Substitutions in an antibody Fv against a polyketide cyclase

The starting design is an antibody Fv that sits against a polyketide cyclase from Bacilli, mainly through the loops of its heavy variable domain (VH), with the light variable domain (VL) at one edge.

Target sequence: MKFSFEVEAELTPQQIWPYYAEVNNWYKWEDDLQQISLDGQFKTGTVGKMTLAGQPPMNFTLTSVKDNEHFTDETTIPGVGTISFHHELKDLGTKTRIRHSIEFTPTDRKENVEDSRFLAGIFSDVPAAVFALIEAVR

Starting design: VH: QITLKESGPTLVKPTQTLTLTCTFSGFSMSTSFAVISWIRQPPGKALEWLASILFNDDKINNPSLKSRLTVTKDTSKNQVVLTMTNMDPVDTATYYCARSKLEFFYLDPLDVWGQGTLVTVSS VL: DIQMTQSPSSLSTSVGDRVTITCRASQGVDIFLAWYQQKPGKAPKLLIYAASKLESGVASRFSGSGSGTDFTFTISSLQPEDVATYFCQQNKDMLLTFGQGTKLEIK

Co-folded model of the target and the binder:
């Protein structure tokens, strides 16, 4: 199960990328972010921790990083499954396509409609976060 | 008002299978992202978590009892069913069902409990 | 598996006294620690969640504090109706574990 939102903006990938790669800039586009830290550089394999308002601290792992192109962070719920947060930049010349996605992979079963409802709730803030990112870069 | 109630046999012989039903009202598992957990308490002893079933049909069993436990749900009847095989006198306890909710990656504590049912295992 | 250890196992004190019960986790549970009250013959009742937050309808004399591995539950002024066994429980993960309980009595 994967939910995606994308827009095109008059920004370069190089203008956007620091707002991903420097995790202290996440406060500027993740509205509910209360705390974030990264245990190392913004590279594939690095582990981080973040806390959203009203939520427990959660660990994440950067599972894929390519500078100015994309990154994915992943959080695992033991015994339940894994949620992947994909962030993609496509250079279109005068514009960049920004795509944010969430993807759920159940541990030992097939996805069902209840998973989709749960993910839709998590995804509901993604469009606003993308617009906040664009505003922060400009 | 949210309620849970356990039902099933109060006396079981050694080696038999125990089946307990938790009937709940006042909430929907799917709209509240609810989790129903089974917990037992031997007389005068600590609480022991047995198993949980989530709104999305994920099931999590206590590893020490995993091969003996089955949990299922029928949301059309507002019921969760625990089956525990090969009962032994040490399994004599009060059995509770209780509710919590999944909030992203965090399981809320058990905010509503049933009254409990004492199950005695003896010959 | 996260083990929860409570102290003391039993406590006898007077009406109006301040009561303190501690709970230690074998690994960090951040703030994901709950406290329950269980009166004889009754189901547990949730009092405190997220280490320090009072459940709706629970008297303000109950409080909790701590994070990580060390947690404290306090009754600011003991009342006769507070005679019960008190349990901590971690809920950082789906494998729920409970403390062994503290039996509270009035002298």
């Amino acid at each position: 199960m994967k939910f995606s939102f994308e827009v095109e903006a008059e920004l370069t990938p190089q203008q956007i990328w620091p707002y991903y790669a420097e995790v202290n800039n996440w406060y500027k586009w993740e509205d509910d972010l209360q705390q974030i830290s990264l245990d190392g550089q913004f590279k594939t394999g690095t582990v981080g921790k973040m806390t959203l308002a009203g939520q427990p601290p959660m660990n994440f792992t950067l599972t894929s990083v390519k500078d100015n192109e994309h990154f994915t962070d992943e959080t695992t719920i033991p015994g339940v499954g894994t949620i992947s947060f994909h962030h993609e930049l496509k250079d279109l010349g005068t514009k960049t396509r920004i795509r944010h996605s969430i993807e759920f992979t159940p541990t030992d079963r097939k996805e069902n409609v209840e998973d989709s409802r749960f993910l839709a709730g998590i995804f509901s803030d993604v469009p606003a976060a993308v617009f906040a990112l664009i505003e922060a870069v400009r | 008002q949210i309620t849970l109630k356990e039902s099933g046999p109060t006396l079981v012989k050694p080696t038999q299978t125990l089946t307990l039903t938790c009937t709940f009202s006042g909430f929907s598992m799917s709209t509240s992202f609810a989790v129903i957990s089974w917990i037992r308490q031997p007389p005068g002893k600590a609480l022991e978590w047995l198993a949980s079933i989530l709104f999305n049909d994920d099931k999590i069993n206590n590893p020490s009892l995993k091969s003996r436990l089955t949990v299922t749900k029928d949301t059309s009847k507002n019921q969760v069913v625990l089956t525990m095989t090969n009962m032994d006198p040490v399994d004599t306890a009060t059995y509770y069902c209780a509710r919590s909710k999944l909030e992203f990656f965090y399981l809320d504590p058990l905010d509503v409990w049933g009254q409990g049912t004492l199950v005695t295992v003896s010959s | 598996d996260i083990q929860m250890t409570q102290s003391p196992s039993s406590l006898s004190t007077s009406v109006g006294d301040r009561v303190t019960i501690t709970c230690r986790a074998s690994q960090g549970v951040d703030i994901f620690l709950a406290w329950y009250q269980q009166k004889p013959g009754k189901a547990p009742k949730l009092l405190i969640y997220a280490a320090s937050k009072l459940e709706s309808g629970v008297a303000s004399r109950f409080s909790g504090s701590g994070s990580g591995t060390d947690f404290t539950f306090t009754i600011s002024s003991l009342q006769p109706e507070d005679v019960a066994t008190y349990f901590c429980q971690q809920n950082k993960d789906m494998l729920l574990t409970f403390g062994q309980g503290t039996k509270l009595e009035i002298k």

Numbering runs sequentially along each chain, and residues without a VH or VL label belong to the target. In CDR-H3, VH Phe105 rests on a largely nonpolar strand surface formed by Met58, Thr75, Ile77, Ile83 and Phe85. VH Phe33, VH Phe55 and VH Leu102 gather around Phe118 on a helix, while VH Tyr106 and VL Phe32 meet Pro56 on a loop. CDR-H2 adds polar links to Arg109, Asn112 and Asp115.

All structures and outcomes are computed rather than measured, with each effect judged by comparing predicted interfaces. Each candidate is made from the best design so far and compared with it.

1. What does VH F55N do in CDR-H2? It brings a large predicted loss and is dropped. The original ring lies against Glu114 and Phe118, whereas the candidate cannot be placed reliably on the target. Asparagine is smaller and polar, so it probably cannot replace the broad nonpolar face that covers this helix.

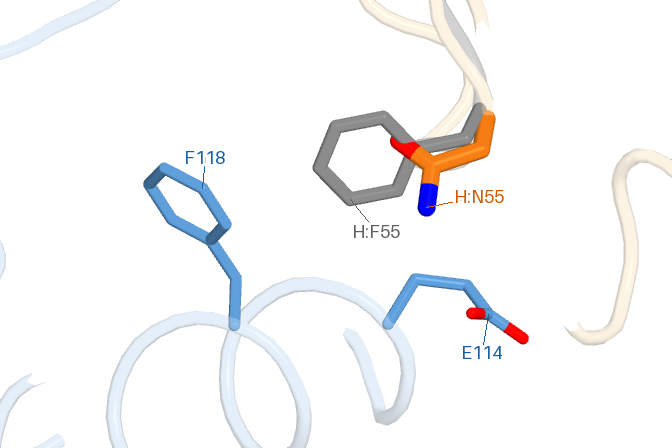
VH F55N is laid onto the earlier design's pose beside Glu114 and Phe118, with the old side chain gray, the new one orange and target residues blue. Only one of the repeated predictions is pictured each time, with dashes for its possible hydrogen bonds; a bond that most other predictions lack is treated as absent in the text.

2. How do VH L54Y and VH F104L fare together? The pair is predicted to be damaging, and neither is kept. Beforehand, VH Leu54 only grazes Val80, and VH Phe104 contacts Gln55 and Ile122. The candidate's placement is uncertain. Tyrosine may crowd CDR-H2, or leucine may lack reach in CDR-H3, but their effects cannot be separated.

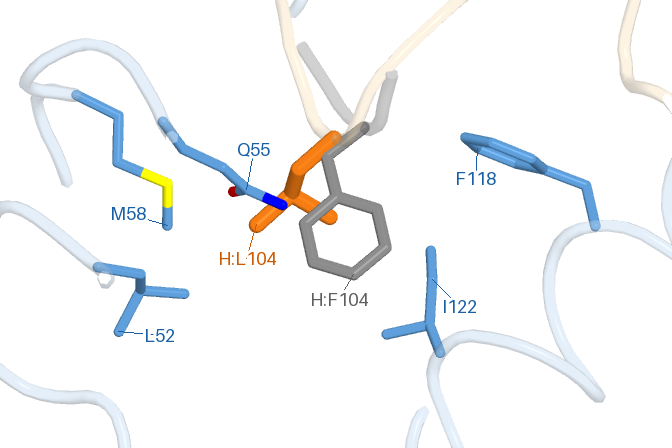
VH F104L is shown with Leu52, Gln55, Met58, Phe118 and Ile122.

3. What follows from VH L102W in CDR-H3? The result is a predicted loss, so leucine stays. It sits against Phe118, and no dependable arrangement emerges with tryptophan. A plausible reading is that the rigid double ring is too bulky for a space already bordered by other aromatic side chains.

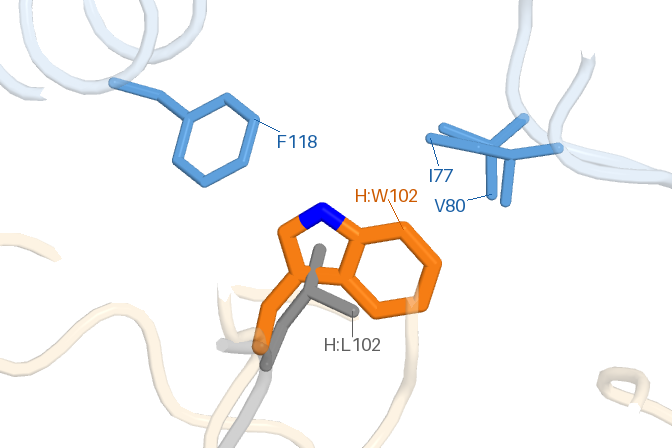
VH L102W appears with Ile77, Val80 and Phe118.

4. Does VH S30T in CDR-H1 make a difference? It is predicted to be tolerated, with no clear change, and is not adopted. Serine lightly brushes Glu114 and Arg117, while threonine rests against Glu114. The hydroxyl is preserved, and the added methyl group appears to fit without contributing much.

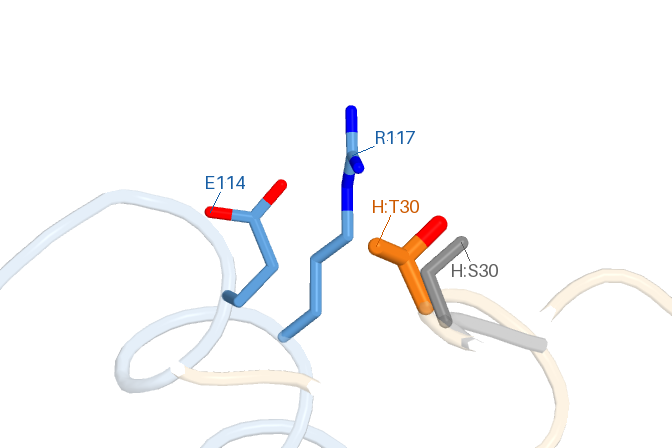
VH S30T is drawn beside Glu114 and Arg117.

5. What is the effect of VH F55H? It is predicted to be severely damaging and is set aside. Phenylalanine covers Glu114 and Phe118, but the histidine candidate has no trustworthy modelled position. Taken with the asparagine result, this suggests that the site needs hydrophobic surface, which even a flat ring supplies poorly when it is small and polar.

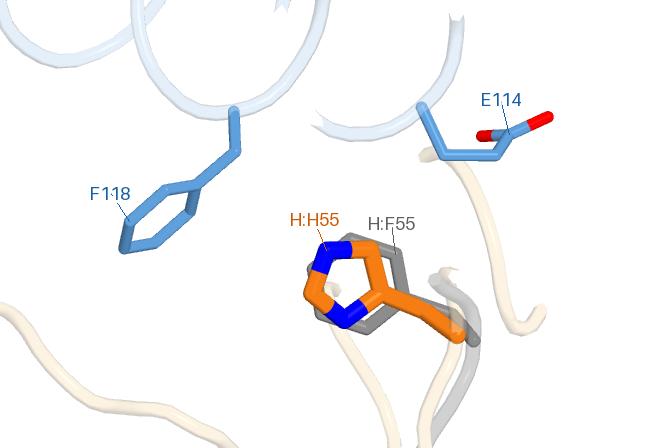
VH F55H is shown with Glu114 and Phe118.

6. How does the design respond to VH Y106F in CDR-H3? A predicted gain makes this the best design so far. Tyrosine contacts Pro56, whereas phenylalanine lies along Gln55, Pro56, Pro57 and Met58. Burying a hydroxyl without a hydrogen-bond partner is costly, so removing it may let the ring settle closer to this proline-rich stretch.

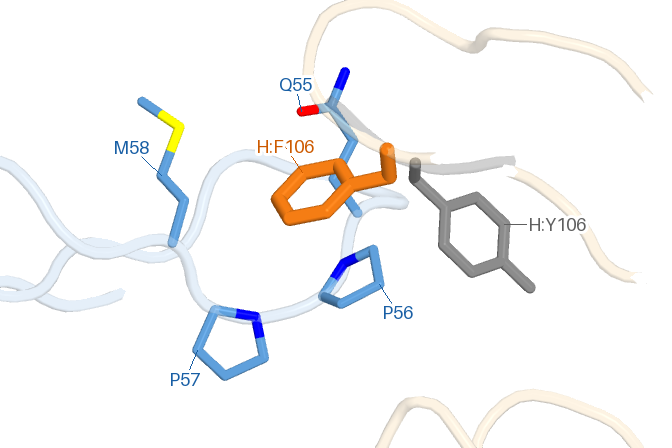
VH Y106F appears with Gln55, Pro56, Pro57 and Met58.

7. What happens when VH N56Y is combined with VL I31V? The predicted loss is large, and both are discarded. In CDR-H2, VH Asn56 makes a backbone hydrogen bond with Asn112, hydrogen-bonds to Asp115 and touches Glu114. In CDR-L1, VL Ile31 meets Pro56 and Pro57. The new contacts cannot be read with confidence. Tyrosine could disrupt the compact polar network, although the shorter valine may also contribute.

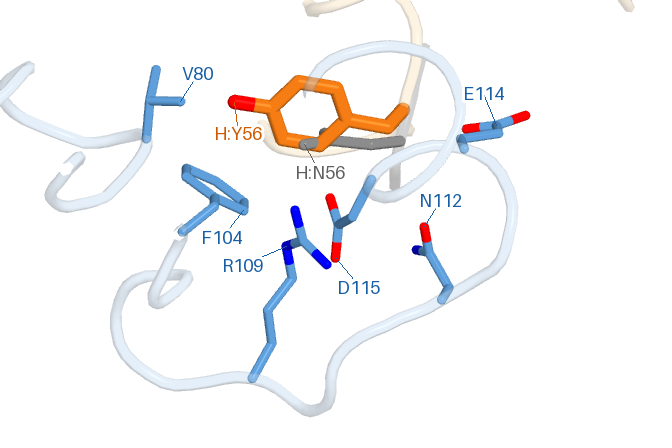
VH N56Y is shown among the target's Val80, Phe104, Arg109, Asn112, Glu114 and Asp115.

8. What does VH F104V do on its own? It is predicted to be damaging and is not kept. Valine touches Ile122 as phenylalanine does, but VH Phe105 loses Ile77 and VH Phe106 loses Met58. A short side chain branched near the backbone may shift CDR-H3, passing the cost to its neighbors.

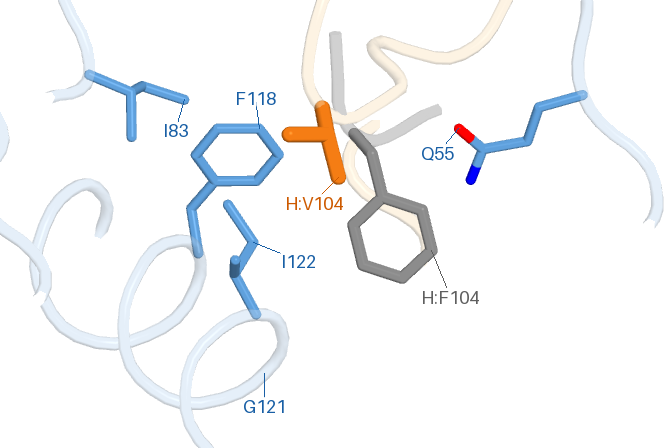
VH F104V is drawn with Gln55, Ile83, Phe118, Gly121 and Ile122.

9. And VH F104I together with VH F105Y? This candidate suffers a large predicted loss and is dropped. The original rings contact Ile122 and the strand surface, respectively, and no reliable complex is obtained after the change. Isoleucine branches as valine does, while tyrosine may push a hydroxyl into nonpolar surroundings. Either or both could be responsible.

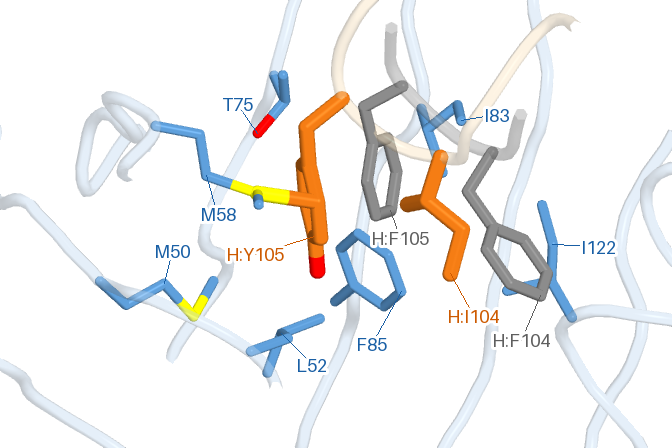
VH F105Y and VH F104I appear with Met50, Leu52, Met58, Thr75, Ile83, Phe85 and Ile122.

10. What comes of pairing VH S30Y with VL F32W? The combination is predicted to be highly damaging, so neither carries forward. In the best design so far, VH Ser30 hydrogen-bonds to Glu114 and Arg117, and VL Phe32 leans on Pro56. Both substitutions add bulk, making crowding plausible, but the candidate's position is too uncertain to show where.

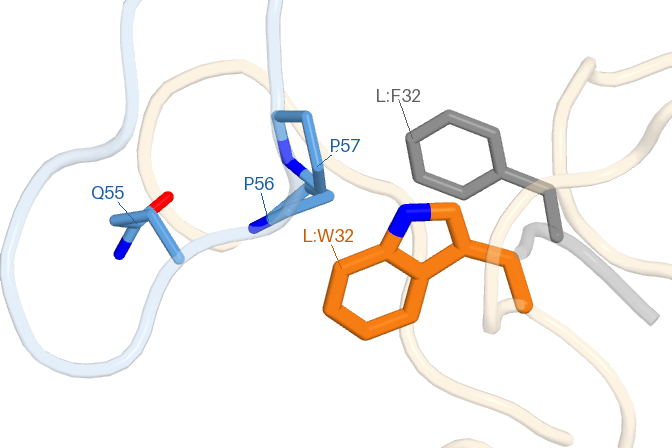
VL F32W is shown beside Gln55, Pro56 and Pro57.

11. How does VL D93R in CDR-L3 fare? A large predicted loss leaves aspartate in place. It touches Pro78, while the arginine candidate finds no convincing placement. That contact alone does not explain so large an effect, though reversing the charge and lengthening the side chain might disturb the loop.

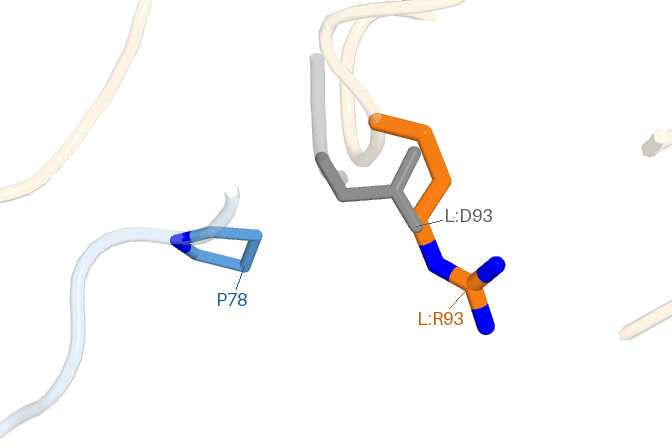
VL D93R is drawn with Pro78.

12. What does VH D58S change in CDR-H2? It is predicted to be advantageous and is carried forward. Aspartate forms a salt bridge with Arg109, whereas serine hydrogen-bonds to that residue and also contacts Val80. A small neutral side chain may suit this boundary between charged and nonpolar surface, since a salt bridge does not always repay the cost of stripping water from its charges.

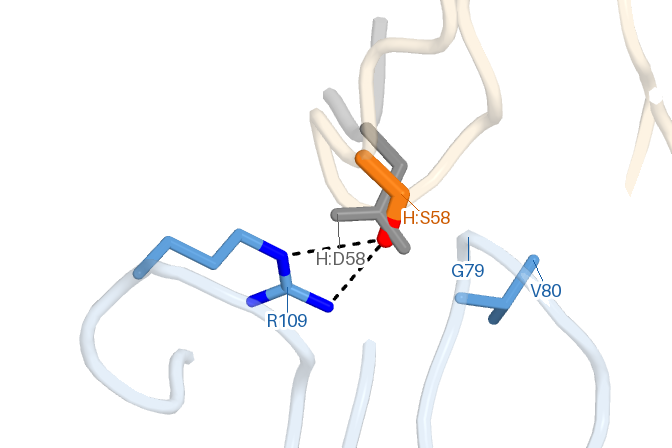
VH D58S appears with Gly79, Val80 and Arg109.

13. What is the result of VH E103D with VH F104R? The pair yields a predicted gain, and both join the best design so far. VH Glu103 has no consistent target contact, but VH Asp103 makes a backbone hydrogen bond with Gln55. In place of phenylalanine's contact with Ile122, VH Arg104 forms a salt bridge with Asp32, hydrogen-bonds to the Ala53 backbone, and both touches and hydrogen-bonds to Gln55. Arginine's length seems to bring these polar partners within reach, though neither substitution is tested alone.

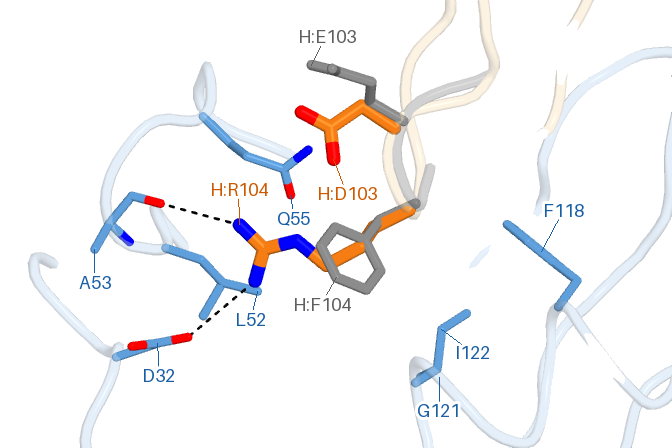
VH F104R and VH E103D are shown with Asp32, Leu52, Ala53, Gln55, Phe118, Gly121 and Ile122.

14. How does VL F32L in CDR-L1 compare? Leucine is predicted to be advantageous and is retained. Both side chains rest on Pro56, and VH Arg104 actually loses its hydrogen bond to Gln55. The contacts therefore do not account for the gain, although a smaller nonpolar group may fit more easily beside the proline.

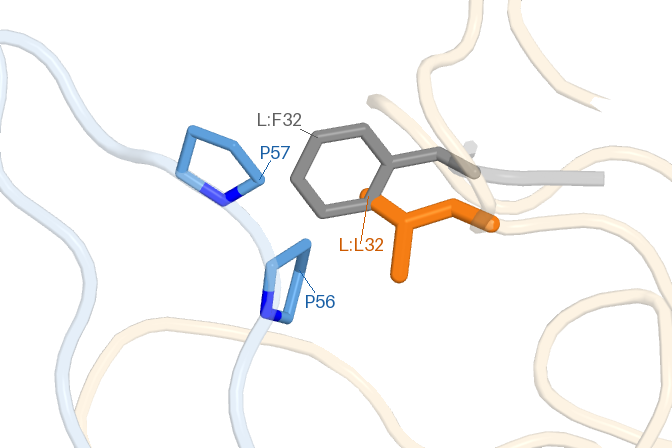
VL F32L is drawn beside Pro56 and Pro57.

15. Does VL N91S in CDR-L3 matter? It gives a predicted gain and is kept. Neither asparagine nor serine steadily touches the target, yet VL Asp93 picks up contact with Pro78, and VL Met94 with Ile77. The effect is probably indirect, with the smaller residue letting its loop settle against the target.

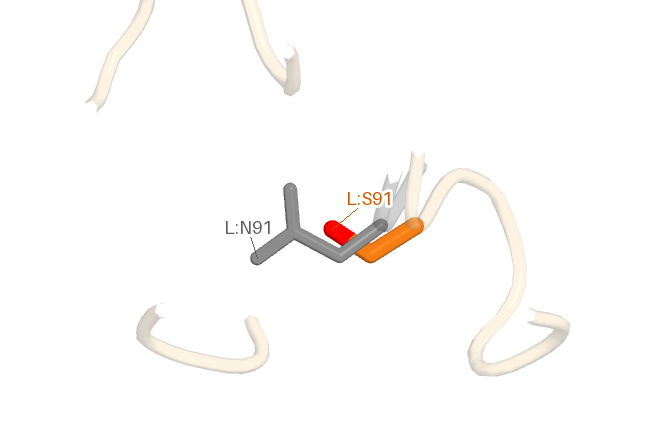
VL N91S is shown with no target residue close enough to draw.

16. What do VH S58E and VH F105L do together? They produce a large predicted loss and are rejected. VH Glu58 keeps the Val80 contact and replaces serine's hydrogen bond to Arg109 with a salt bridge. VH Leu105 still meets Met58, Thr75, Ile77 and Ile83, but misses Leu52 and Phe85, which phenylalanine reaches. Elsewhere, VH Asn56 loses a backbone hydrogen bond with Arg109, VH Leu102 leaves Ile77, and VH Arg104 loses its bond to the Ala53 backbone. An underfilled hydrophobic patch may loosen the wider interface, but glutamate could share the blame.

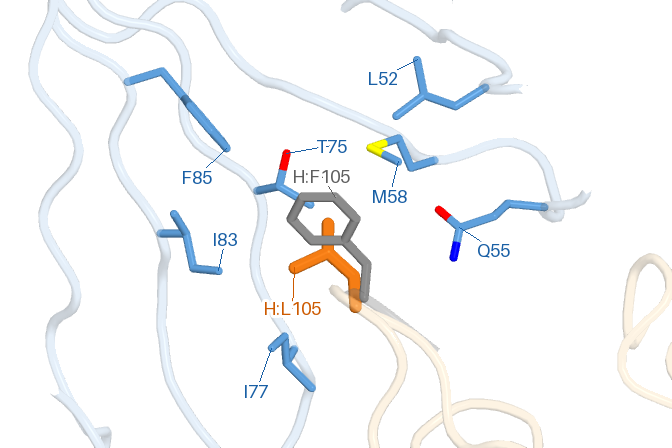
VH F105L appears with Leu52, Gln55, Met58, Thr75, Ile77, Ile83 and Phe85.

17. What follows from VL V29I in CDR-L1? The prediction is essentially unchanged, so valine remains. Neither residue makes lasting contact with the target, and the antibody appears to accommodate the extra carbon without consequence for the interface.

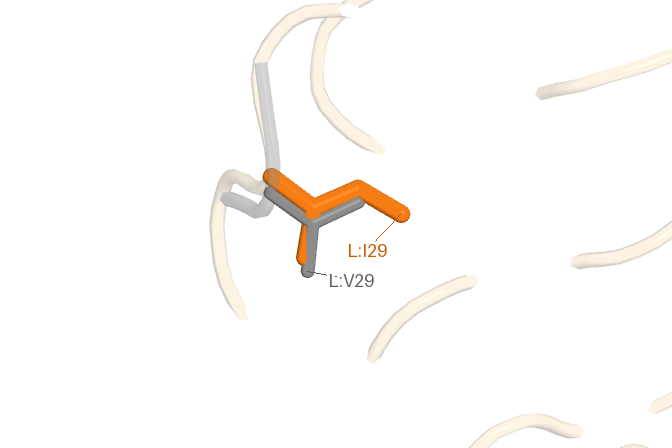
VL V29I is shown with no target residue near enough to include.

The best design overall is candidate 15, which carries VH D58S, E103D, F104R and Y106F together with VL F32L and N91S. It shows a large predicted gain over the starting design, and its interface is modelled with confidence.

Final design: VH: QITLKESGPTLVKPTQTLTLTCTFSGFSMSTSFAVISWIRQPPGKALEWLASILFNDSKINNPSLKSRLTVTKDTSKNQVVLTMTNMDPVDTATYYCARSKLDRFFLDPLDVWGQGTLVTVSS VL: DIQMTQSPSSLSTSVGDRVTITCRASQGVDILLAWYQQKPGKAPKLLIYAASKLESGVASRFSGSGSGTDFTFTISSLQPEDVATYFCQQSKDMLLTFGQGTKLEIK

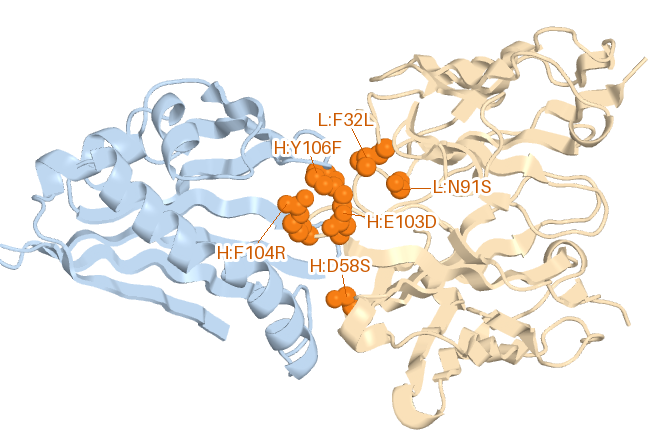
The whole final complex is shown with the target pale blue, the binder pale orange and side chains that differ from the start as orange spheres.

Against this target, the predictions favor phenylalanine at VH 105 on the strand surface, at VH 55 against Phe118, and at VH 106 along the Pro56 loop. The case for VH 105 rests on contacts and paired substitutions, while the others are tested singly. Beside these rings, leucine is preferred to tryptophan at VH 102 and to phenylalanine at VL 32.

Around that core, they favor asparagine at VH 56 facing Asn112 and Asp115, serine at VH 58 beside Arg109, and VH Asp103 paired with VH Arg104 toward Gln55, Ala53 and Asp32. Serine or threonine suits VH 30, and serine at VL 91 appears to help CDR-L3 approach Ile77 and Pro78.

The clearest things to avoid, by these predictions, are smaller polar residues at VH 55, tryptophan at VH 102, valine at VH 104 and arginine at VL 93. Paired substitutions also argue, less directly, against replacing VH Phe105 or introducing larger aromatic side chains at VH 30, VH 54, VH 56 and VL 32.